Q: The target is a putative DNA-binding protein of the MmcQ/YjbR family from Micromonosporaceae, possibly one domain of it: MSAEPLVQLRRICLALPETSEVDGSAEAGFRVRDKIFAMRHRVAERDSVWFKAEHGERLVHAAPGQYFNPPYVDRHGWIGAWLDVEQDWDELAALLVAAHQMTAPELTEPVIGPG

The starting design is a 63-residue minibinder: SKNYDGWEALVDVKASDGKRFILFISYNEEDEDLHIEGSSPEELSKDVIQKAAEKFLKILRAR

Folding the sequences together gives this model.
């Protein structure tokens, strides 16, 4: 079994501006400006990561073996990705970057922005 | 992400006994209504609710 998924999640998420890890007894989360944009969660002994996704329902319908509707947060625009299957980590990384951007949009506007 | 005419966030809070909880907070600007949701009712003690309200205020002020 691989400890690699959490290492990959940390590598992706902690590279993002003002991101920190919430180290709890049950769940690991990644937050920006006190808001969580991604959360590692074990569901029925399966490893997963939950995150905000614009139009995430499309991913769940297109790839139900990779993505799913997590409990209680799915009605708030969150989806989950299974981490115990082979994943497209480039796609997942892009989704995590997008979740961070949706959570703290002011941080993805660099100093070279308009104006 | 925006819900209603407000905002929503998943946050972590630390209770007075040091335990951490992950909670969903939503705020409806039209009704000025703050809703706090945990994965179970046992997570929403008075102490946890107070910490969640404090986190909400911190988020509002951190702009």
């Amino acid at each position: 079994m691989s400890a690699e998924p959490l290492v990959q999640l940390r590598r992706i998420c902690l590279a993002l501006p003002e991101t920190s890890e919430v180290d709890g007894s049950a769940e690991a989360g990644f937050r920006v400006r006190d808001k969580i944009f991604a959360m590692r969660h074990r569901v029925a002994e399966r490893d997963s990561v939950w995150f905000k996704a614009e139009h995430g329902e499309r991913l769940v319908h297109a790839a139900p073996g990779q993505y799913f509707n997590p409990p209680y947060v799915d009605r708030h625009g969150w989806i989950g990705a299974w981490l115990d299957v082979e994943q497209d980590w480039d796609e997942l990384a892009a989704l995590l970057v997008a979740a961070h951007q949706m959570t703290a949009p002011e941080l993805t506007e660099p100093v070279i922005g308009p104006g | 992400s925006k819900n209603y005419d407000g905002w929503e966030a998943l946050v972590d809070v630390k209770a007075s006994d040091g335990k951490r909880f992950i909670l969903f907070i939503s705020y409806n600007e039209e009704d000025e209504d703050l809703h706090i949701e945990g994965s179970s009712p046992e997570e929403l003690s008075k102490d946890v609710i107070q910490k969640a309200a404090e986190k909400f205020l911190k988020i509002l002020r951190a702009r």

Where do they meet?

A: The binder's first strand makes a backbone hydrogen bond with target I36, and its sheet covers a nonpolar patch formed by target I36, M39 and W78. Around that patch, target R31, D34 and R75 form salt bridges with the binder. Every structure and outcome here is computed, with nothing measured in a lab.

Q: What does I59W do in the binder's helix?

A: It ranks lower, so the starting design remains the incumbent. Isoleucine rests against target D34 and K35, whereas tryptophan only grazes K35, and binder K55 loses its salt bridge to D34. The large ring may keep the helix from settling against the target.

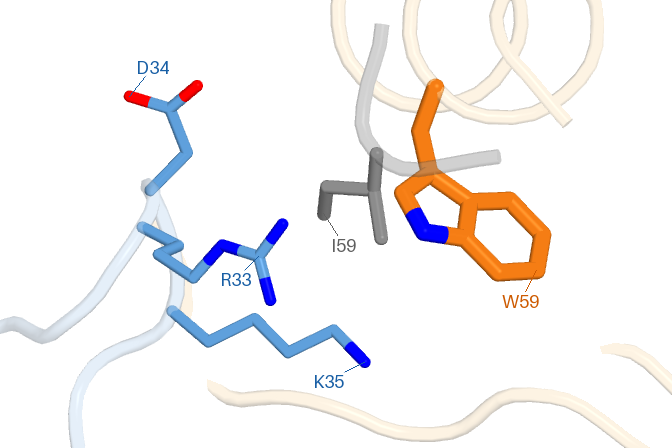
I59W beside target R33, D34 and K35, with the old side chain gray, the new one orange and target residues blue. In every panel, a dashed line is a polar contact in that particular model; the discussion ignores those that don't recur across predictions.

Q: And L10V, on the first strand?

A: That is predicted to bind worse. Valine keeps the backbone bond and still touches target I36 and W78, but the binder shifts. Its F24 gains contacts, while its I22, E37 and S39 lose target I36, R75 and Y72, respectively. The sheet may have to move for the shorter side chain to reach the patch.

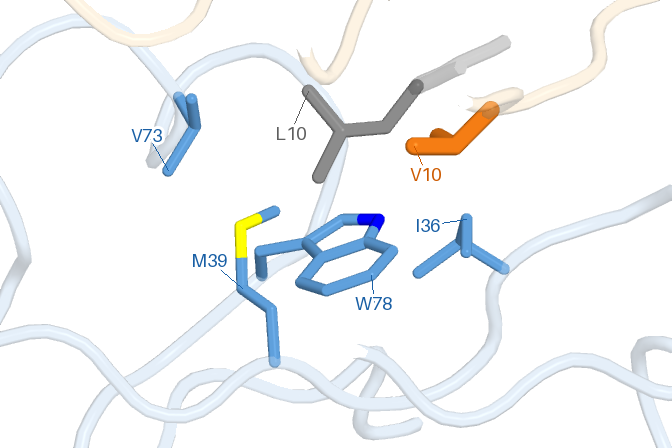
L10V with target I36, M39, V73 and W78.

Q: How does D12N fare?

A: It is predicted to be very damaging, and the binder can no longer be placed reliably. Aspartate lies against target V22 and forms a salt bridge with target R31. Asparagine is nearly the same size but neutral, which suggests that the charge matters.

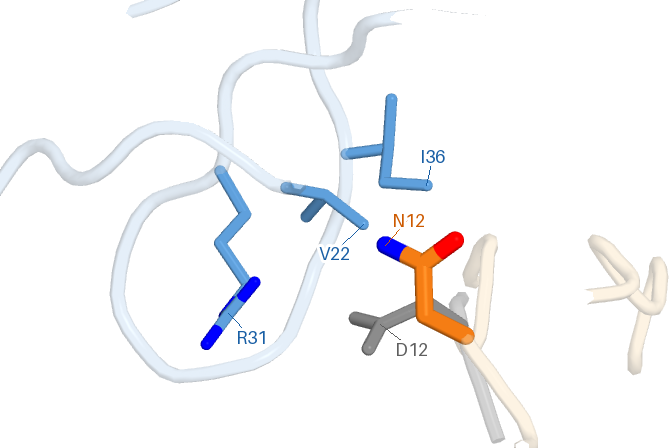
D12N overlaid on the earlier pose, near target V22, R31 and I36.

Q: What about I22F, on the second strand?

A: This design ranks higher and becomes the incumbent. Phenylalanine keeps isoleucine's contacts with target I36 and M39 and extends to target E27 and G29. The broader ring probably covers sheet surface that isoleucine leaves open.

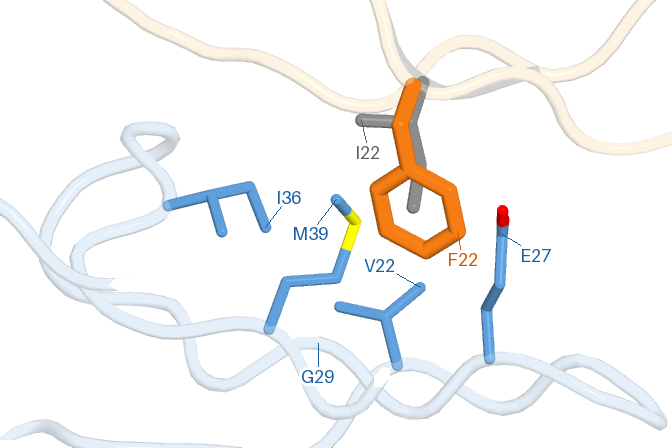
I22F among target V22, E27, G29, I36 and M39.

Q: What happens with K2F/E8D/D12S/F24D?

A: The design ranks far lower, with no dependable pose. In the incumbent, binder E8 pairs with target K52 and hydrogen-bonds to H76, binder D12 pairs with target R31, and binder F24 leans on target H76 and W78. Shortening the first, neutralizing the second and charging the third could each contribute. Binder K2 has no lasting contact to lose.

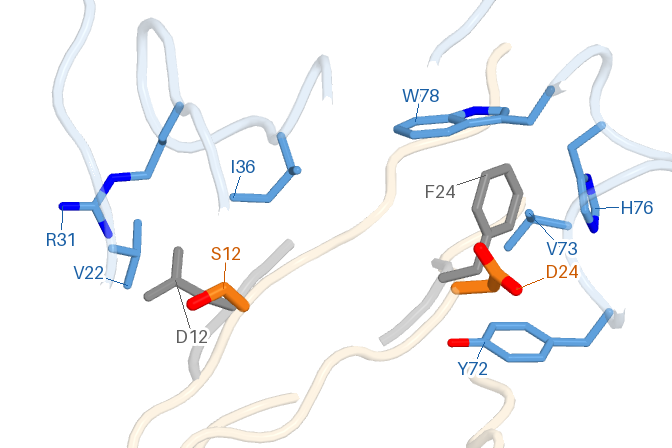
D12S and F24D overlaid on the earlier pose, with target V22, R31, H76 and W78.

Q: And E8Q/L10E/S39A/K58Q?

A: Together they are expected to hurt badly, and the binder's placement is uncertain. The glutamines remove charges that pair with target K52 and D34, alanine trims a side chain touching target Y72, and glutamate puts a charge where leucine meets target I36 and W78. Burying that charge is plausibly costly, but its share cannot be separated.

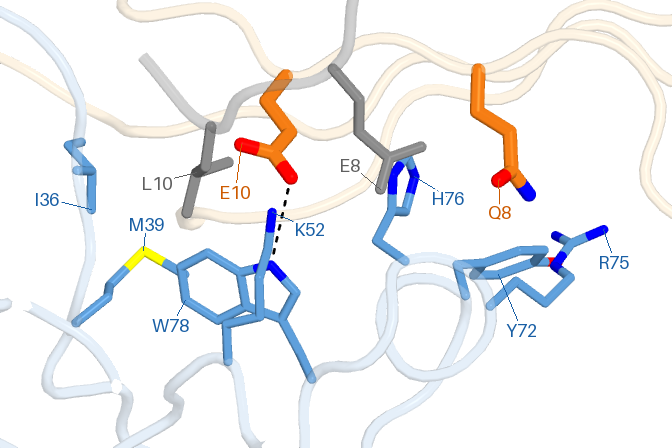
L10E and E8Q near target I36, K52, H76 and W78.

Q: What does R20F do on the second strand?

A: It is predicted to bind worse. Arginine sits near the like charge of target R31, but also hydrogen-bonds to the backbone of target D23. Phenylalanine touches target V22 and S25 and cannot make that bond. Binder E8 also loses target H76, and binder K55 its salt bridge to D34. These losses seem to outweigh any relief from repulsion.

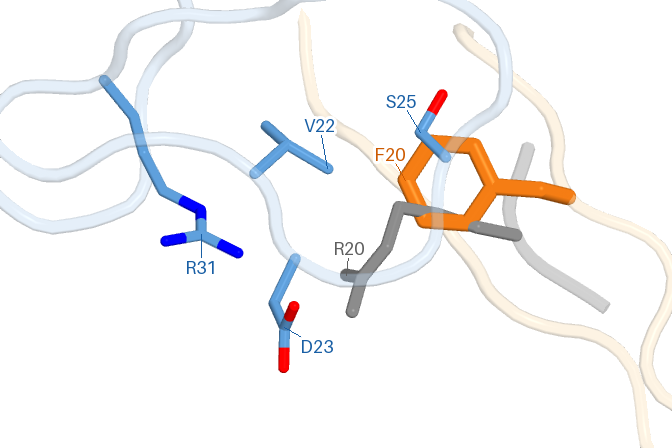
R20F beside target V22, D23, S25 and R31.

Q: How about E8I/V11I/S39E/P41E?

A: That ranks far lower and yields no trustworthy pose. Isoleucine cannot reproduce binder E8's polar links to target K52 and H76. Of the other binder residues replaced, V11 only brushes target D34 and I36, S39 touches target Y72, and P41 has no stable contact. No single swap can be blamed.

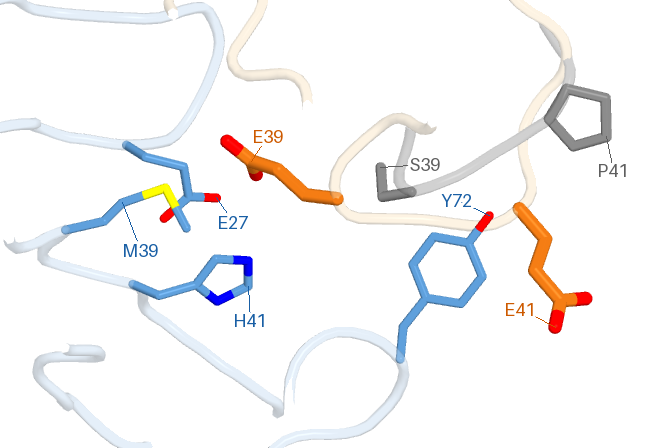
S39E and P41E with target E27, M39, H41 and Y72.

Q: And L10M/D33K/S39R/A53V?

A: The set is predicted to be tolerated, ranking about the same, so the incumbent stays. Methionine, flexible and nonpolar, keeps leucine's contacts and adds target M39 and Y72. Arginine forms a salt bridge with target E27 and hydrogen bonds with target H41 and the R42 backbone. Binder positions 33 and 53 make no steady contact, and binder E8 loses target H76. The added contacts bring no net predicted gain.

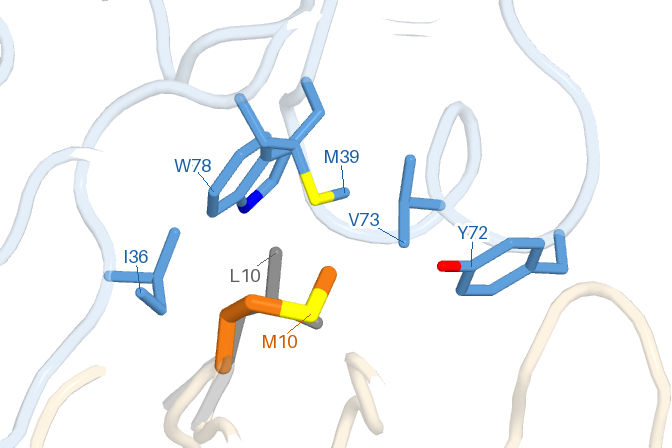
L10M among target I36, M39, Y72, V73 and W78.

Q: What comes of F24H, on the second strand?

A: It is expected to hurt greatly, leaving no reliable pose. Phenylalanine lies against target H76 and W78. Histidine keeps a ring but is much more polar, so it probably suits this edge of the nonpolar patch poorly.

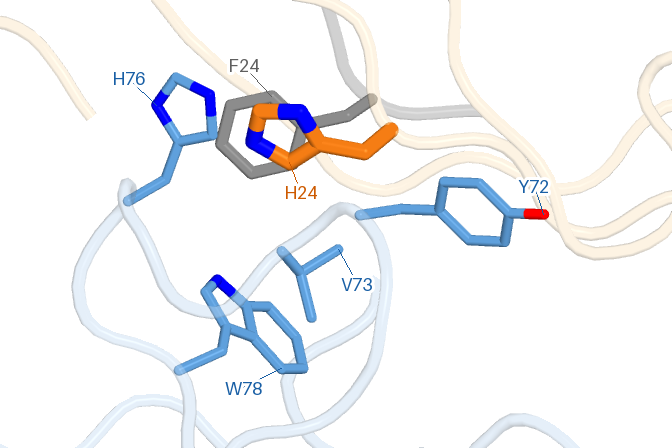
F24H beside target Y72, V73, H76 and W78.

Q: And E37G, on the third strand?

A: The design ranks lower. Glycine gives up the salt bridge to target R75, and some packing against target R31, G29 and Y72 disappears elsewhere. Besides removing the charge, glycine may loosen the strand.

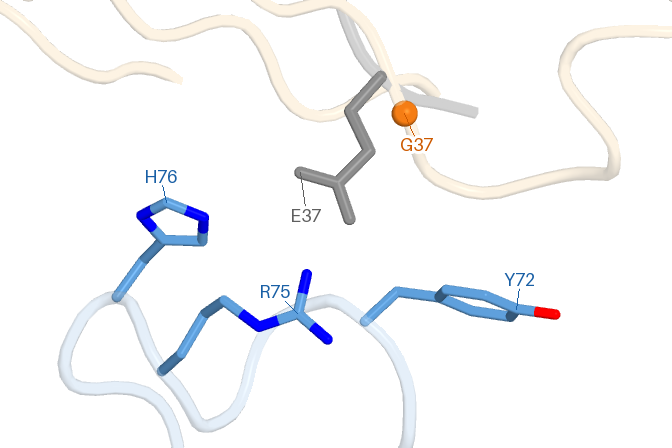
E37G near target Y72, R75 and H76.

Q: What about K2S/N3Y/F24L/S39E?

A: This is predicted to be advantageous, and all four swaps join I22F in the new incumbent. Leucine keeps target H76 and trades W78 for Y72 and V73. Glutamate stays against target Y72 and gains a hydrogen bond to H41, despite the like charge of target E27 nearby. Binder F22 gains a backbone hydrogen bond to target Y72, though some packing against target R31 and G29 is lost. Binder positions 2 and 3 make no steady contact, so F24L and S39E are the likelier contributors, but neither is isolated.

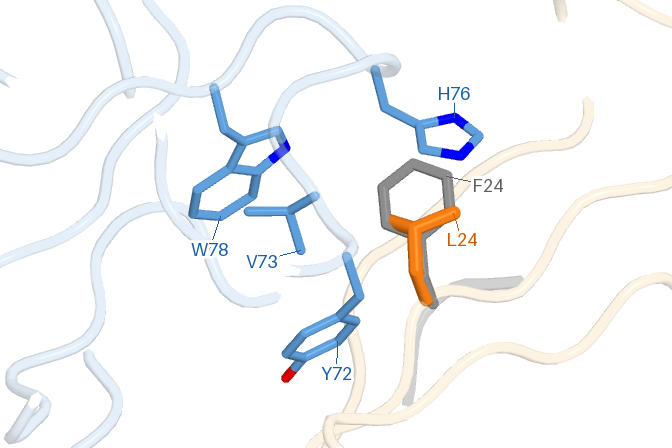
F24L with target Y72, V73, H76 and W78.

Q: How does K46E fare in the helix?

A: It ranks about level and is not carried forward. Neither side chain has a lasting contact with the target, which probably explains why reversing the charge matters so little.

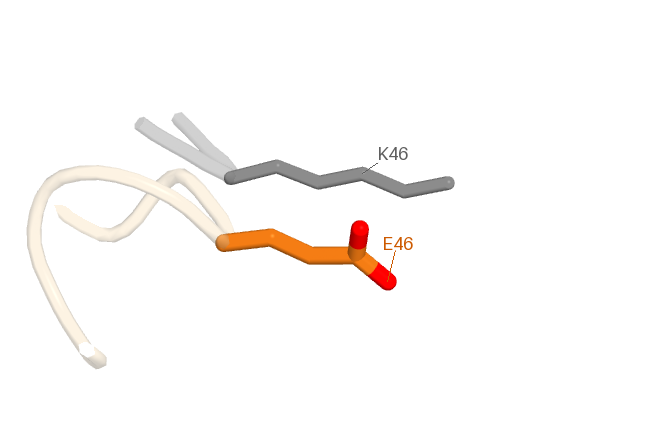
K46E, with no target residue close enough to be drawn.

Q: And L10F?

A: It is predicted to bind far worse, with no convincing placement. Leucine fits against target I36, M39 and W78 while its backbone bonds to I36. A rigid ring may crowd this spot and disturb the strand pairing, whereas methionine can bend to fit.

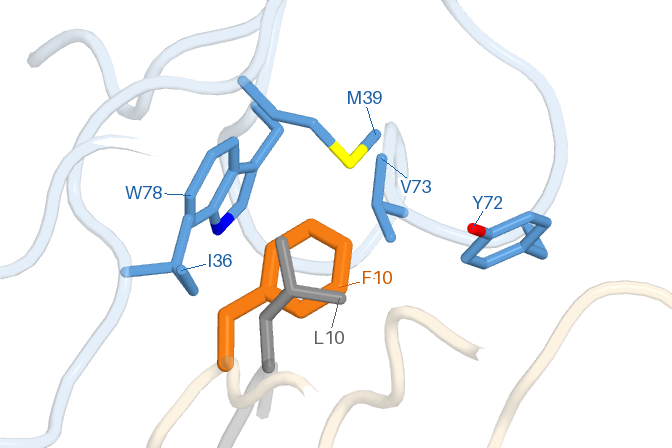
L10F among target I36, M39, Y72, V73 and W78.

Q: What does F22Q do?

A: The design ranks far lower, and its pose is unresolved. In the incumbent, the ring spans target V22, G24, E27, I36 and M39. Polar glutamine presumably cannot cover this surface as phenylalanine does, or even as isoleucine partly does.

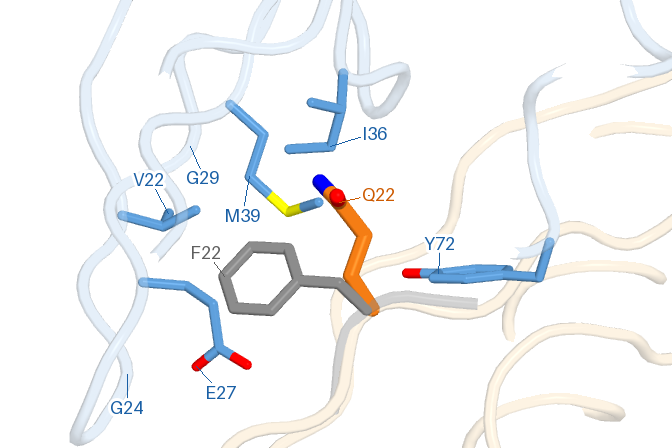
F22Q overlaid on the earlier pose, with target V22, G24, E27, I36 and M39.

Q: How about S2K/V11I/E39R/A53V?

A: That is predicted to be very damaging, with no dependable pose. It replaces the glutamate that bonds to target H41, while the other positions touch the target little if at all. Yet binder K2, R39 and V53 all appear in the tolerated design containing L10M. V11I appears in two very low-ranking designs, but never alone. The contacts do not explain this result.

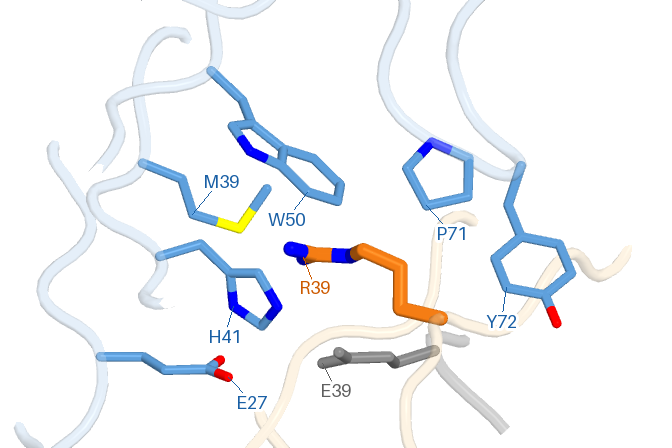
E39R near target E27, H41, W50 and Y72.

Q: And E8T/L10F/D12I/K58Y?

A: It ranks far below the incumbent and cannot be placed with confidence. The swaps remove the charges that pair with target R31 and D34 and shorten the side chain reaching target H76. L10F is already very damaging alone in the predictions, so it could suffice.

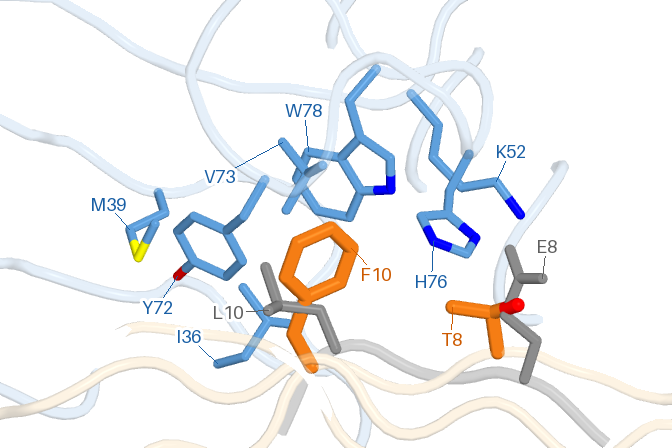
L10F and E8T overlaid on the earlier pose, with target I36, M39, H76 and W78.

Q: What happens with E37P?

A: It is expected to hurt severely, and no reliable pose emerges. Glutamate pairs with target R75 and, in this incumbent, hydrogen-bonds to target H76. Proline does neither, and its constrained backbone lacks an amide hydrogen, so it may also distort the binder's sheet.

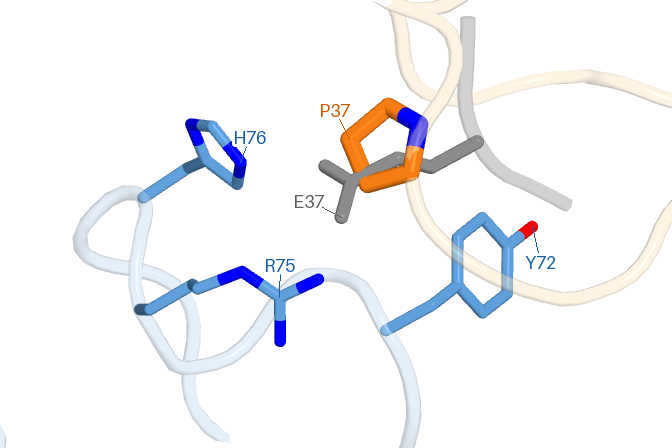
E37P overlaid on the earlier pose, beside target Y72, R75 and H76.

Q: And L10W/R20Y/G38W/I59N?

A: This design is predicted to bind far worse, and the binder shifts. Binder W10 spreads across the nonpolar patch but loses the backbone bond to target I36. Binder Y20 lacks the bond to target D23, N59 loses target D34, and W38 finds no steady partner. Binder F22 and L24 lose their links to target Y72. Bulk at position 10 may pry the strands apart, though the swaps' effects are entangled.

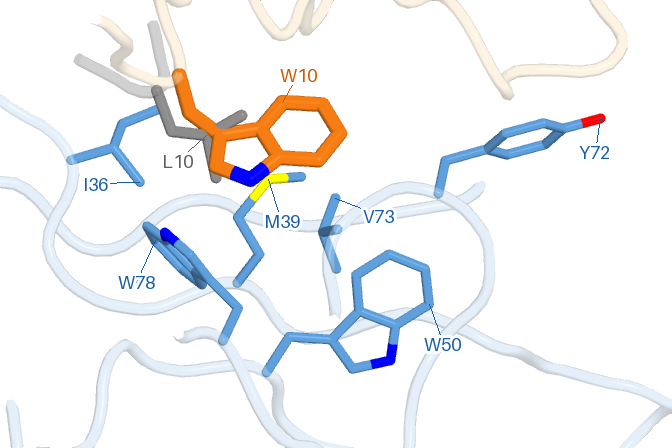
L10W among target I36, M39, W50, V73 and W78.

Q: Which design ranks highest overall?

A: The one carrying K2S/N3Y/I22F/F24L/S39E. It ranks far higher than the start, and its predicted interface is moderately confident. Its sequence is: SSYYDGWEALVDVKASDGKRFFLLISYNEEDEDLHIEGESPEELSKDVIQKAAEKFLKILRAR

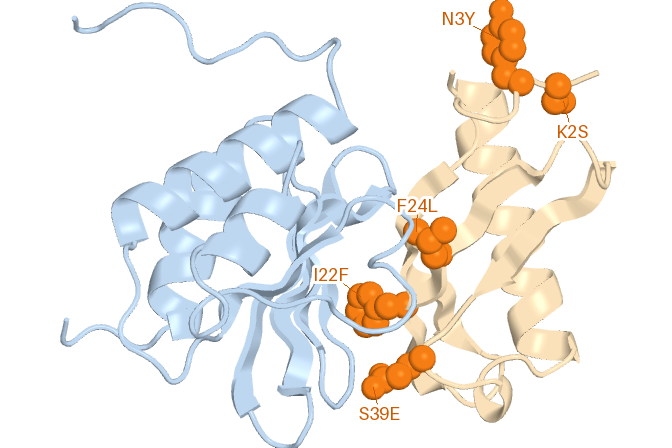
The whole final complex, with the target pale blue, the binder pale orange and side chains that differ from the start as orange spheres.

Q: What does this target want from a binder?

A: The predictions favor a strand bonded to the backbone of target I36, with well-fitted nonpolar side chains around it. Binder position 10 suits leucine, with methionine tolerated in one combination, while valine appears too short and aromatic rings too bulky. Position 22 favors phenylalanine over isoleucine, and position 24 accepts leucine or phenylalanine. Polar replacements at these three positions are best avoided.

Around that core, the predictions favor keeping binder D12 against target R31, binder E37 against target R75, and binder R20 within reach of the target D23 backbone. Glycine and proline are disfavored at binder position 37. The top design also sets binder E8 by target H76, E39 by target H41 and K58 by target D34, although no swap tests these alone. On the helix, isoleucine is preferred to tryptophan at position 59. Throughout, extra bulk that costs existing hydrogen bonds or salt bridges tends to rank lower.